# A nanobody against the Holliday junction resolvase RecU

The surface this nanobody covered joined a helix near the start of the target to a short strand and a loop near its far end, mixing greasy side chains with polar and charged ones. The target was RecU from Staphylococcaceae, an enzyme that cuts four-way DNA junctions.

Target sequence: MNRKQANRGKWFETVIGNINRVYKQKNIAIIDKVATPISYNTRTGKARYQEKSTVDFVGCNNKGKYIAFDTKEVKIKNLPLKNVSDHQVKYLNDTKRMGAEAFLLVLFRYNDTCFKLDIDQFNDFKKQHERKSIPYEWFNENAELVRSGNGVIFDYLTDVDHIEN

Starting nanobody: QVQLQESGGGLVQAGGSLRLSCAASGSTSSIFVTGWYRQAPGKEREQVAGIFIDGFTDYADSVKGRFTISRDNDTVYLQMNSLKPEDTAVYYCAALAMVTGRRGGARRYWGQGTQVTVSS

Modelled complex:
């Protein structure tokens, strides 16, 4: 079983998990992590992690809006397009069509900068450019920079009702 | 600005214990997570443990069950039990702090590091 590979990129997911706990405590949103399914091969006796058919996180904010997003953590100054699977894009597109807030959260580890990239912006980039990756400079010019707020380091849900103590 | 000062490193026999301290000063209320990282010669720096502003803790699989991270005021501790020679490394304290204003995002601060050597 390759449990270690299924858990790669866990730091950013752990940070988001902590943020989601704060969002719940403050009545901003209920956001849950979607589990990674495991498959078992009865002929070989081997188990392995399957690819998700959805994204890492789904939930609802305090305005009743469905929230769906995937997290991407990169050490280099670009996001390879291959890091976002077709199944993830399809799920985000489908939910966006239903009125959801559907996006990618992309963390650039070299400067700990987090961007929120709407799925429509991701699709437009793929359509308009002959590149295999989205460079950091494009994020800096076009994507929403995620700021600190509401007691969390990456306050990625800004279209919410503000709740005070 | 956050300043971090590690202490508590040293030489210890395999199977022994050691307690590292990381004292934070400056804008400490802005710290979202404090962590311990380690770097052995010829290897990349790796996260060992972290403690979040709300008290949640996380550990690398290689140290889970042996190491415990905790916080008392502005000091974060790493209790290291059942030490093995492969735990030999320079241990760094790091903090990820919330940044207000136009910059947004986060700022990472590092301590100077403290050597831990585990002899067999």
């Amino acid at each position: 079983m390759n449990r270690k590979q299924a858990n790669r990129g866990k730091w950013f997911e752990t940070v988001i998990g902590n943020i989601n706990r704060v969002y719940k405590q403050k009545n901003i949103a209920i956001i849950d992590k979607v589990a990674t399914p495991i498959s078992y091969n009865t002929r070989t006796g081997k188990a392995r992690y399957q690819e998700k058919s959805t994204v890492d996180f789904v939930g609802c904010n305090n305005k009743g809006k469905y929230i769906a997003f995937d997290t991407k953590e990169v050490k280099i100054k670009n996001l390879p397009l291959k890091n976002v699977s077709d199944h993830q894009v399809k799920y985000l597109n489908d939910t966006k069509r239903m009125g959801a807030e559907a996006f990618l959260l992309v963390l650039f580890r070299y400067n700990d900068t987090c961007f929120k990239l709407d799925i429509d912006q991701f699709n437009d980039f793929k359509k308009q450019h002959e590149r295999k990756s989205i460079p950091y400079e494009w994020f800096n010019e076009n994507a929403e920079l995620v700021r600190s707020g509401n007691g969390v380091i990456f306050d990625y849900l800004t279209d919410v009702d503000h709740i005070e103590n | 600005q956050v300043q971090l000062q590690e202490s508590g490193g040293g030489l210890v026999q395999a199977g022994g214990s050691l307690r590292l301290s990381c004292a934070a000063s400056g804008s400490t209320s802005s710290i979202f997570v404090t962590g311990w990282y380690r770097q052995a010669p010829g290897k990349e720096r790796e996260q060992v443990a972290g403690i979040f502003i709300d008290g949640f803790t996380d550990y690398a699989d290689s140290v889970k069950g042996r190491f415990t991270i905790s916080r008392d005021n502005d000091t974060v501790y790493l209790q290291m039990n059942s030490l093995k020679p492969e735990d030999t490394a320079v241990y760094y304290c790091a903090a990820l702090a919330m940044v207000t204003g136009r910059r947004g995002g986060a700022r990472r601060y590092w301590g100077q590091g403290t050597q831990v050597t585990v002899s067999s």

Residues are numbered sequentially along each chain, not by an antibody scheme. Every structure and outcome came from comparing computer predictions, and nothing was measured. Substitutions were always made in the binder, on the parent sequence, meaning the best design up to that point.

## 1. Asp58Phe

Asp58Phe, in CDR2, was predicted to improve binding. The aspartate had rested against the target's Thr14, whereas the ring reached both Thr14 and Trp11, and an aromatic face plausibly suited that tryptophan better than a charge. The binder's Val33 also met Trp11, while its Leu96 lost that contact and its Asp54 lost a salt bridge to the target's Arg21. Phe58 was carried forward.

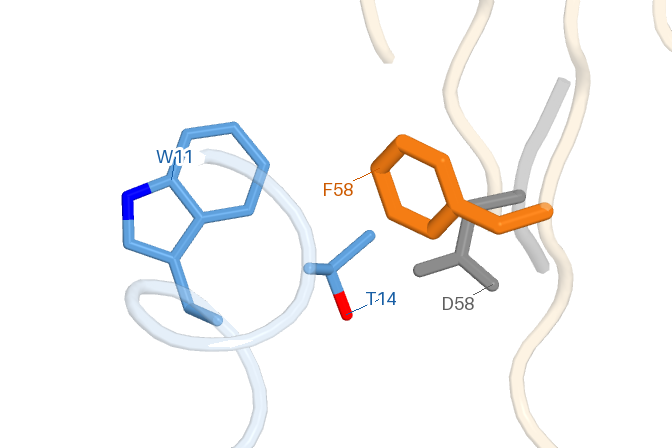
Asp58Phe beside Trp11 and Thr14, with the old side chain in gray, the new one in orange and target residues in blue. These views use one predicted model apiece and draw its polar contacts as dashes; the text counts only contacts that most of the models share.

## 2. Phe56Trp and Leu96Glu

With Phe56Trp in CDR2 and Leu96Glu in CDR3, the nanobody was far less likely to bind, by the model. Phe56 had lain against the target's Arg21, and Leu96 against Asp112 and Ile153, but the variant could not be placed reliably. A glutamate beside Asp112 may have been repelled, although the two effects could not be separated.

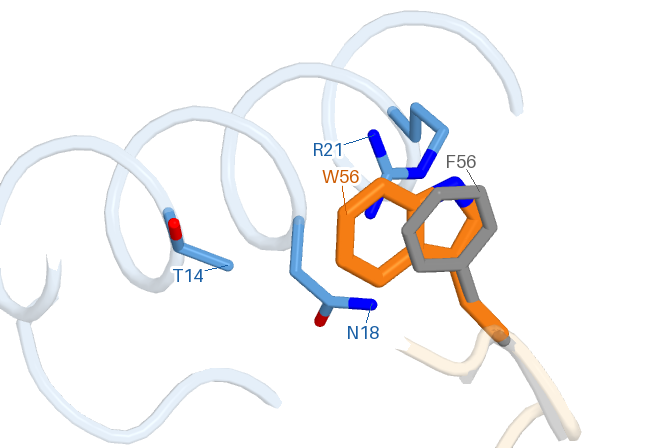
Phe56Trp near the target's Thr14, Asn18 and Arg21, with the variant laid onto the earlier design's pose.

## 3. Phe32Tyr and Ala106Pro

Phe32Tyr in CDR1 and Ala106Pro in CDR3 gave a much poorer predicted binder. The tyrosine gained a hydrogen bond to the target's Asn18 and left Ile19, while the proline kept alanine's contacts with Ile153 and Phe154. The binder's Arg102 and Gly105 lost backbone hydrogen bonds to the target's Arg147 and Ser148, so the rigid proline may have distorted CDR3.

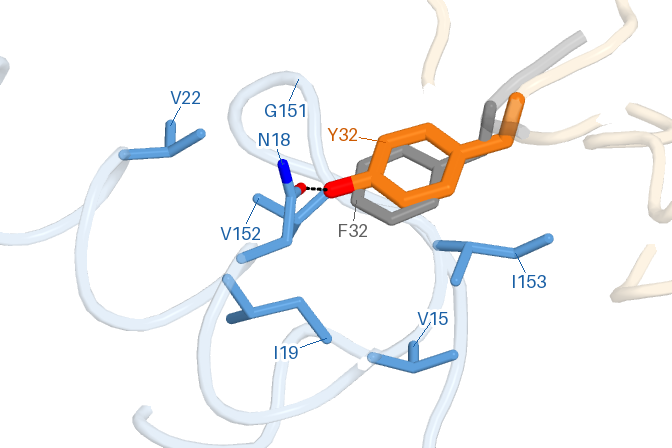
Phe32Tyr among target residues including Asn18, Ile19, Val152 and Ile153.

## 4. Phe58Leu

Phe58Leu was predicted to weaken binding. Leucine still touched the target's Thr14 but lost Trp11, as did the binder's Val33. New contacts elsewhere, including a restored salt bridge from the binder's Asp54 to Arg21, did not compensate. Being hydrophobic was apparently not enough here, and the parent sequence stayed.

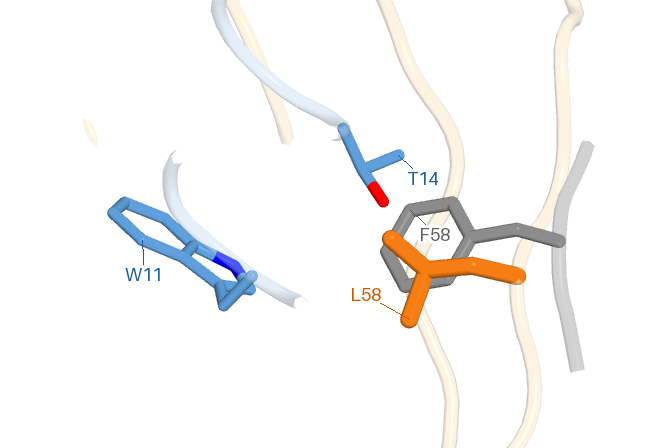
Phe58Leu beside the target's Trp11 and Thr14.

## 5. Phe32Pro and Arg103Asp

Together, Phe32Pro and Arg103Asp were predicted to impair binding severely, and no trustworthy pose emerged. Phe32 had covered the target's Asn18, Ile19, Val152 and Ile153, while Arg103, in CDR3, only grazed Leu145 and Arg147. Losing the ring seemed the likelier cause, though the charge reversal could also have mattered.

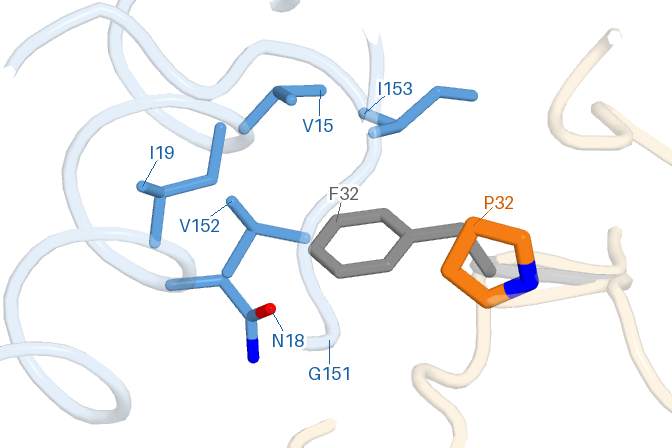
Phe32Pro near the target's Asn18, Ile19, Val152 and Ile153.

## 6. Phe56Trp and Arg108His

The variant with Phe56Trp and Arg108His was expected to be a weaker binder. Tryptophan lay against the target's Arg21 just as phenylalanine had. In CDR3, histidine replaced the salt bridge to the target's Asp112 with a hydrogen bond, perhaps a loss that outweighed any relief from repulsion by its Arg109. Since Trp56 allowed a pose here, suspicion for trial 2 fell more on Leu96Glu.

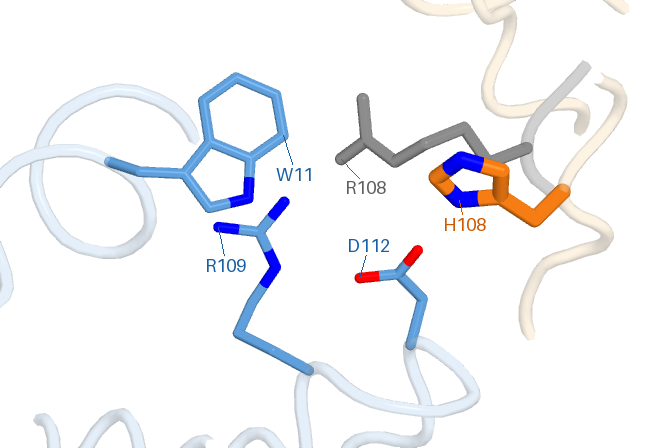
Arg108His beside the target's Trp11, Arg109 and Asp112.

## 7. Asp54Asn

Asp54Asn, in CDR2, left predicted binding essentially unchanged. The amide kept the hydrogen bond to the target's Asn18, although the binder's Phe32 stopped packing there. The charge therefore seemed dispensable, and with nothing gained, Asp54 stayed.

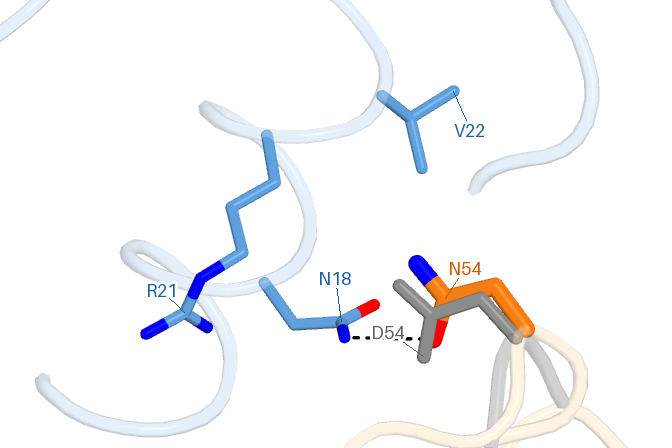
Asp54Asn near the target's Asn18, Arg21 and Val22.

## 8. Phe32Tyr and Ile53Arg

Phe32Tyr with Ile53Arg made a better predicted binder. The tyrosine again gave up the target's Ile19, kept Asn18, Val152 and Ile153, and hydrogen-bonded to Asn18, suiting a spot that was part polar and part greasy. In CDR2, Ile53 had made no lasting contact, and arginine merely brushed the target's Gly151. Neither could take sole credit, but the result pointed to Ala106Pro as the trouble in trial 3. Both entered the parent sequence.

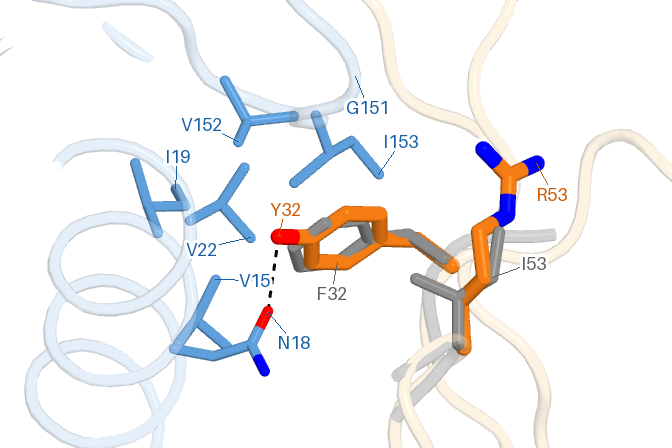
Phe32Tyr and Ile53Arg with target residues including Asn18, Gly151, Val152 and Ile153.

## 9. Phe58Gln and Gly104Thr

Predicted binding weakened sharply with Phe58Gln and Gly104Thr. Glutamine hydrogen-bonded to the target's Thr14 but, like leucine, missed Trp11. In CDR3, Gly104 had skimmed the target's Leu145, whereas threonine pressed on Arg147. Both the lost ring and reduced loop flexibility could have contributed.

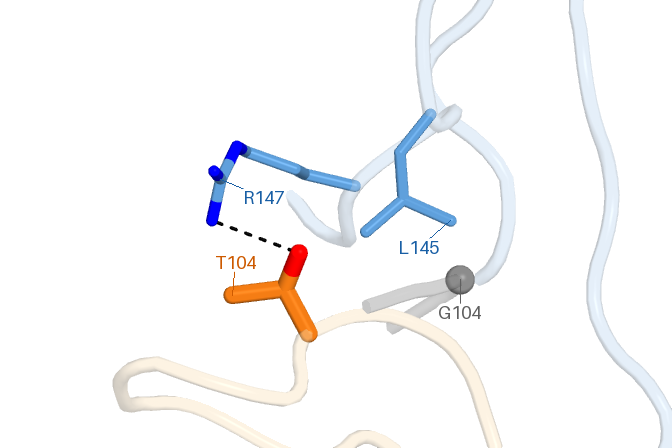
Gly104Thr near the target's Leu145 and Arg147, with the old binder laid onto the new pose.

## 10. Asp54Ser

Asp54Ser was less likely to bind, by the model. The shorter serine hardly reached the target's Asn18 and lost the hydrogen bond. Set beside the tolerated asparagine, this suggested that reach mattered more than charge.

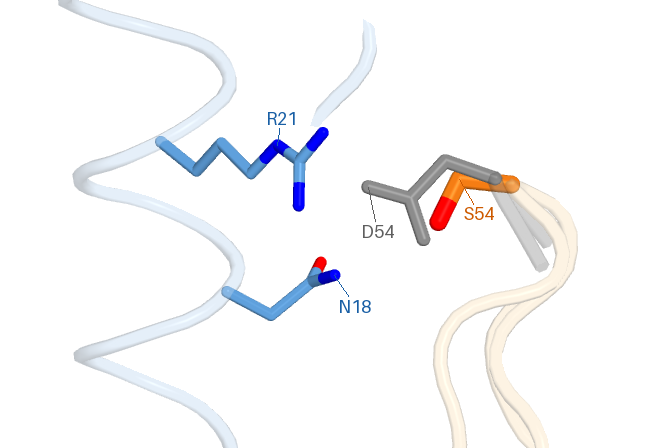
Asp54Ser near the target's Asn18 and Arg21.

## 11. Asp54Asn and Arg108Tyr

Combining Asp54Asn with Arg108Tyr gave a poorer predicted binder. Asparagine again held the hydrogen bond to the target's Asn18. Tyrosine kept arginine's contact with the target's Trp11 and lay against Asp112, but could form no salt bridge. Because Asp54Asn had been neutral earlier, the lost positive charge was the probable cause.

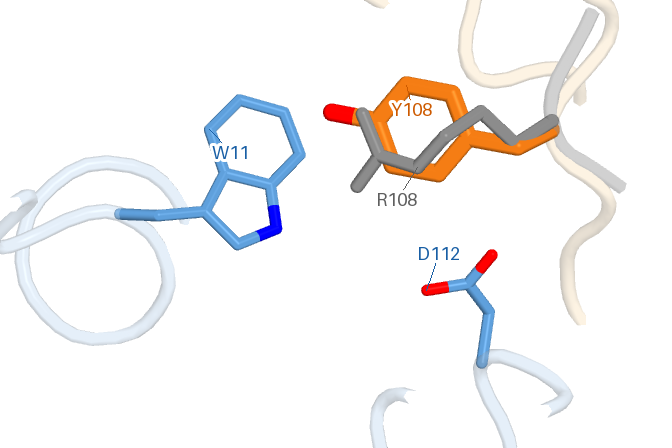
Arg108Tyr beside the target's Trp11 and Asp112.

## 12. Phe58Leu

Tried on the newer parent sequence, Phe58Leu was predicted to impair binding. Leucine once more kept the target's Thr14 and lost Trp11. Seeing this in two backgrounds supported the idea that the ring's reach to Trp11 mattered.

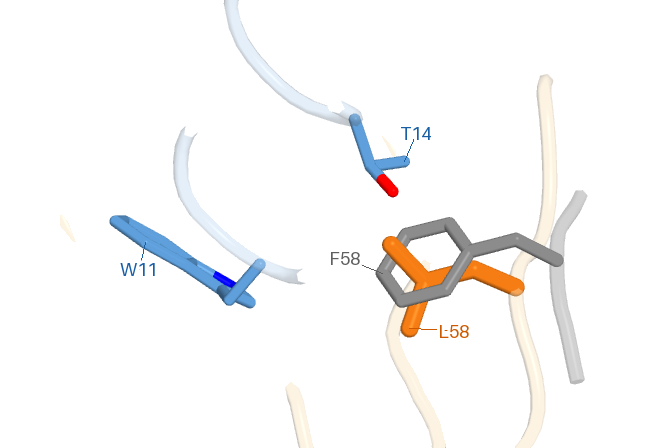
Phe58Leu next to the target's Trp11 and Thr14.

## 13. Phe56Tyr and Met98Leu

Phe56Tyr and Met98Leu produced what was expected to be a far weaker binder. Tyrosine still lay on the target's Arg21, and leucine, in CDR3, retained methionine's contacts with Ser148 and Ile153. The contacts did not explain the drop, and neither substitution was kept.

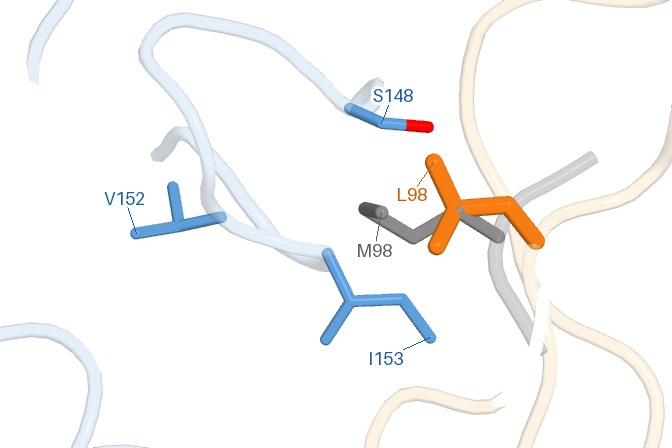
Met98Leu beside the target's Ser148, Val152 and Ile153.

## 14. Val33Ile and Leu96Phe

Val33Ile and Leu96Phe were together predicted to strengthen binding. In CDR1, valine had only grazed the target's Trp11, whereas the larger isoleucine packed against Trp11 and Val15. Phe96 kept Trp11 while giving up Asp112 and Ile153.

Along CDR3, Val99 took over from Gly105 in a backbone hydrogen bond to the target's Ser148, and Gly105 and Ala106 bonded to the backbones of its Val146 and Asp112. The binder's Gln47 lost contact with Trp11. Fuller packing and a better seated loop plausibly explained the gain, and both substitutions were carried forward.

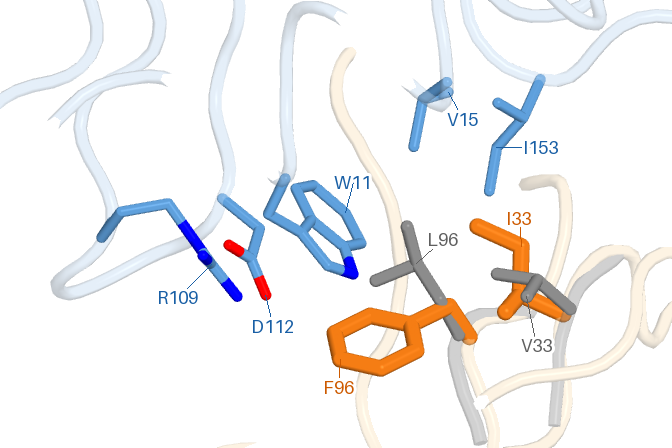
Val33Ile and Leu96Phe with target residues including Trp11, Val15, Asp112 and Ile153.

## 15. Ile33Thr

Ile33Thr made binding much less likely, by the model. The smaller, polar threonine lost the target's Val15 and scarcely touched Trp11. This single substitution suggested that the spot needed nonpolar bulk, and Ile33 stayed.

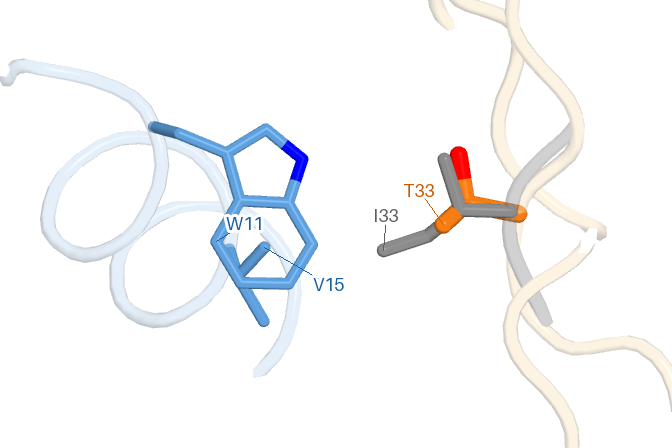
Ile33Thr beside the target's Trp11 and Val15.

## 16. Phe96Leu and Ala106Leu

Phe96Leu with Ala106Leu was predicted to weaken binding greatly. Leu96 still touched the target's Trp11. Leu106 packed on its Asp112, Ile153 and Phe154 but lost alanine's backbone hydrogen bond to Asp112. The binder's Ile33 came away from Trp11 and Val15, and its Val99 lost the bond to Ser148. Extra bulk at 106 may have wedged the surfaces apart, though the loss of Phe96 could also have contributed.

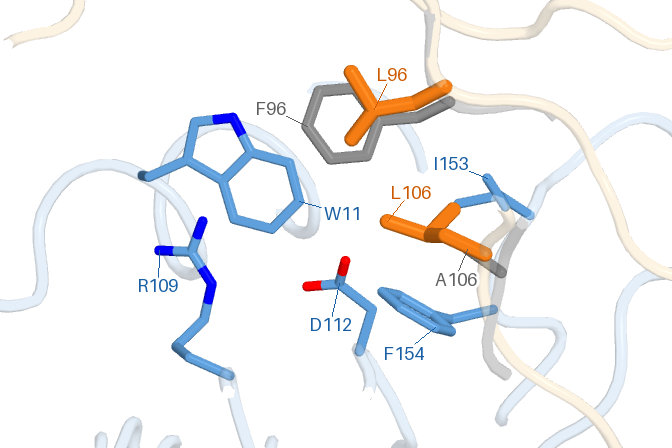
Phe96Leu and Ala106Leu with target residues including Trp11, Asp112, Ile153 and Phe154.

## What the predictions favored

The best design came from trial 14 and carried Phe32Tyr, Val33Ile, Ile53Arg, Asp58Phe and Leu96Phe. It was a far better predicted binder than the start, with a confidently modelled interface.

Final nanobody: QVQLQESGGGLVQAGGSLRLSCAASGSTSSIYITGWYRQAPGKEREQVAGIFRDGFTFYADSVKGRFTISRDNDTVYLQMNSLKPEDTAVYYCAAFAMVTGRRGGARRYWGQGTQVTVSS

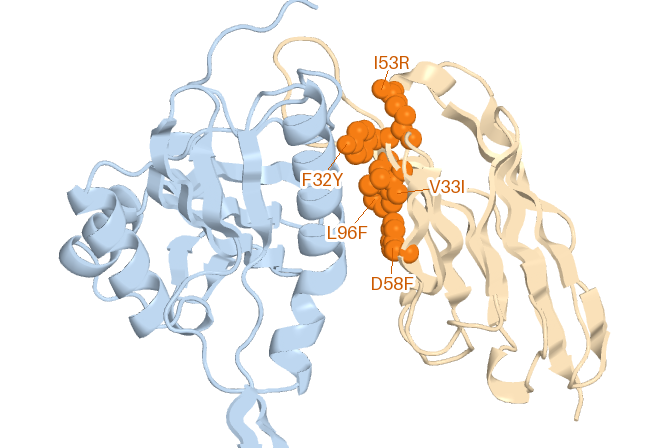
The whole final complex, with the target pale blue, the binder pale orange and side chains that differ from the start as orange spheres.

The predictions favored nonpolar packing around the target's Trp11: an aromatic ring at binder position 58, isoleucine at 33 and, less certainly, phenylalanine at 96. Around the target's Asn18, they favored a ring at binder position 32 and a hydrogen-bonding side chain with aspartate's reach at 54. The binder's Phe52 and Phe56 covered more of that helix, and its framework Glu44 paired with the target's Lys75, though none was tested alone.

In CDR3, the favored arrangement had Arg108 facing the target's Asp112, Met98 against its Ser148, Val152 and Ile153, and a small alanine at 106, with backbone hydrogen bonds along the target's loop. The clearest things to avoid were leucine at binder position 58, threonine at 33 and serine at 54. Paired substitutions also argued, more tentatively, against an acid at 96, proline at 32, proline or bulk at 106, and removing the positive charge at 108.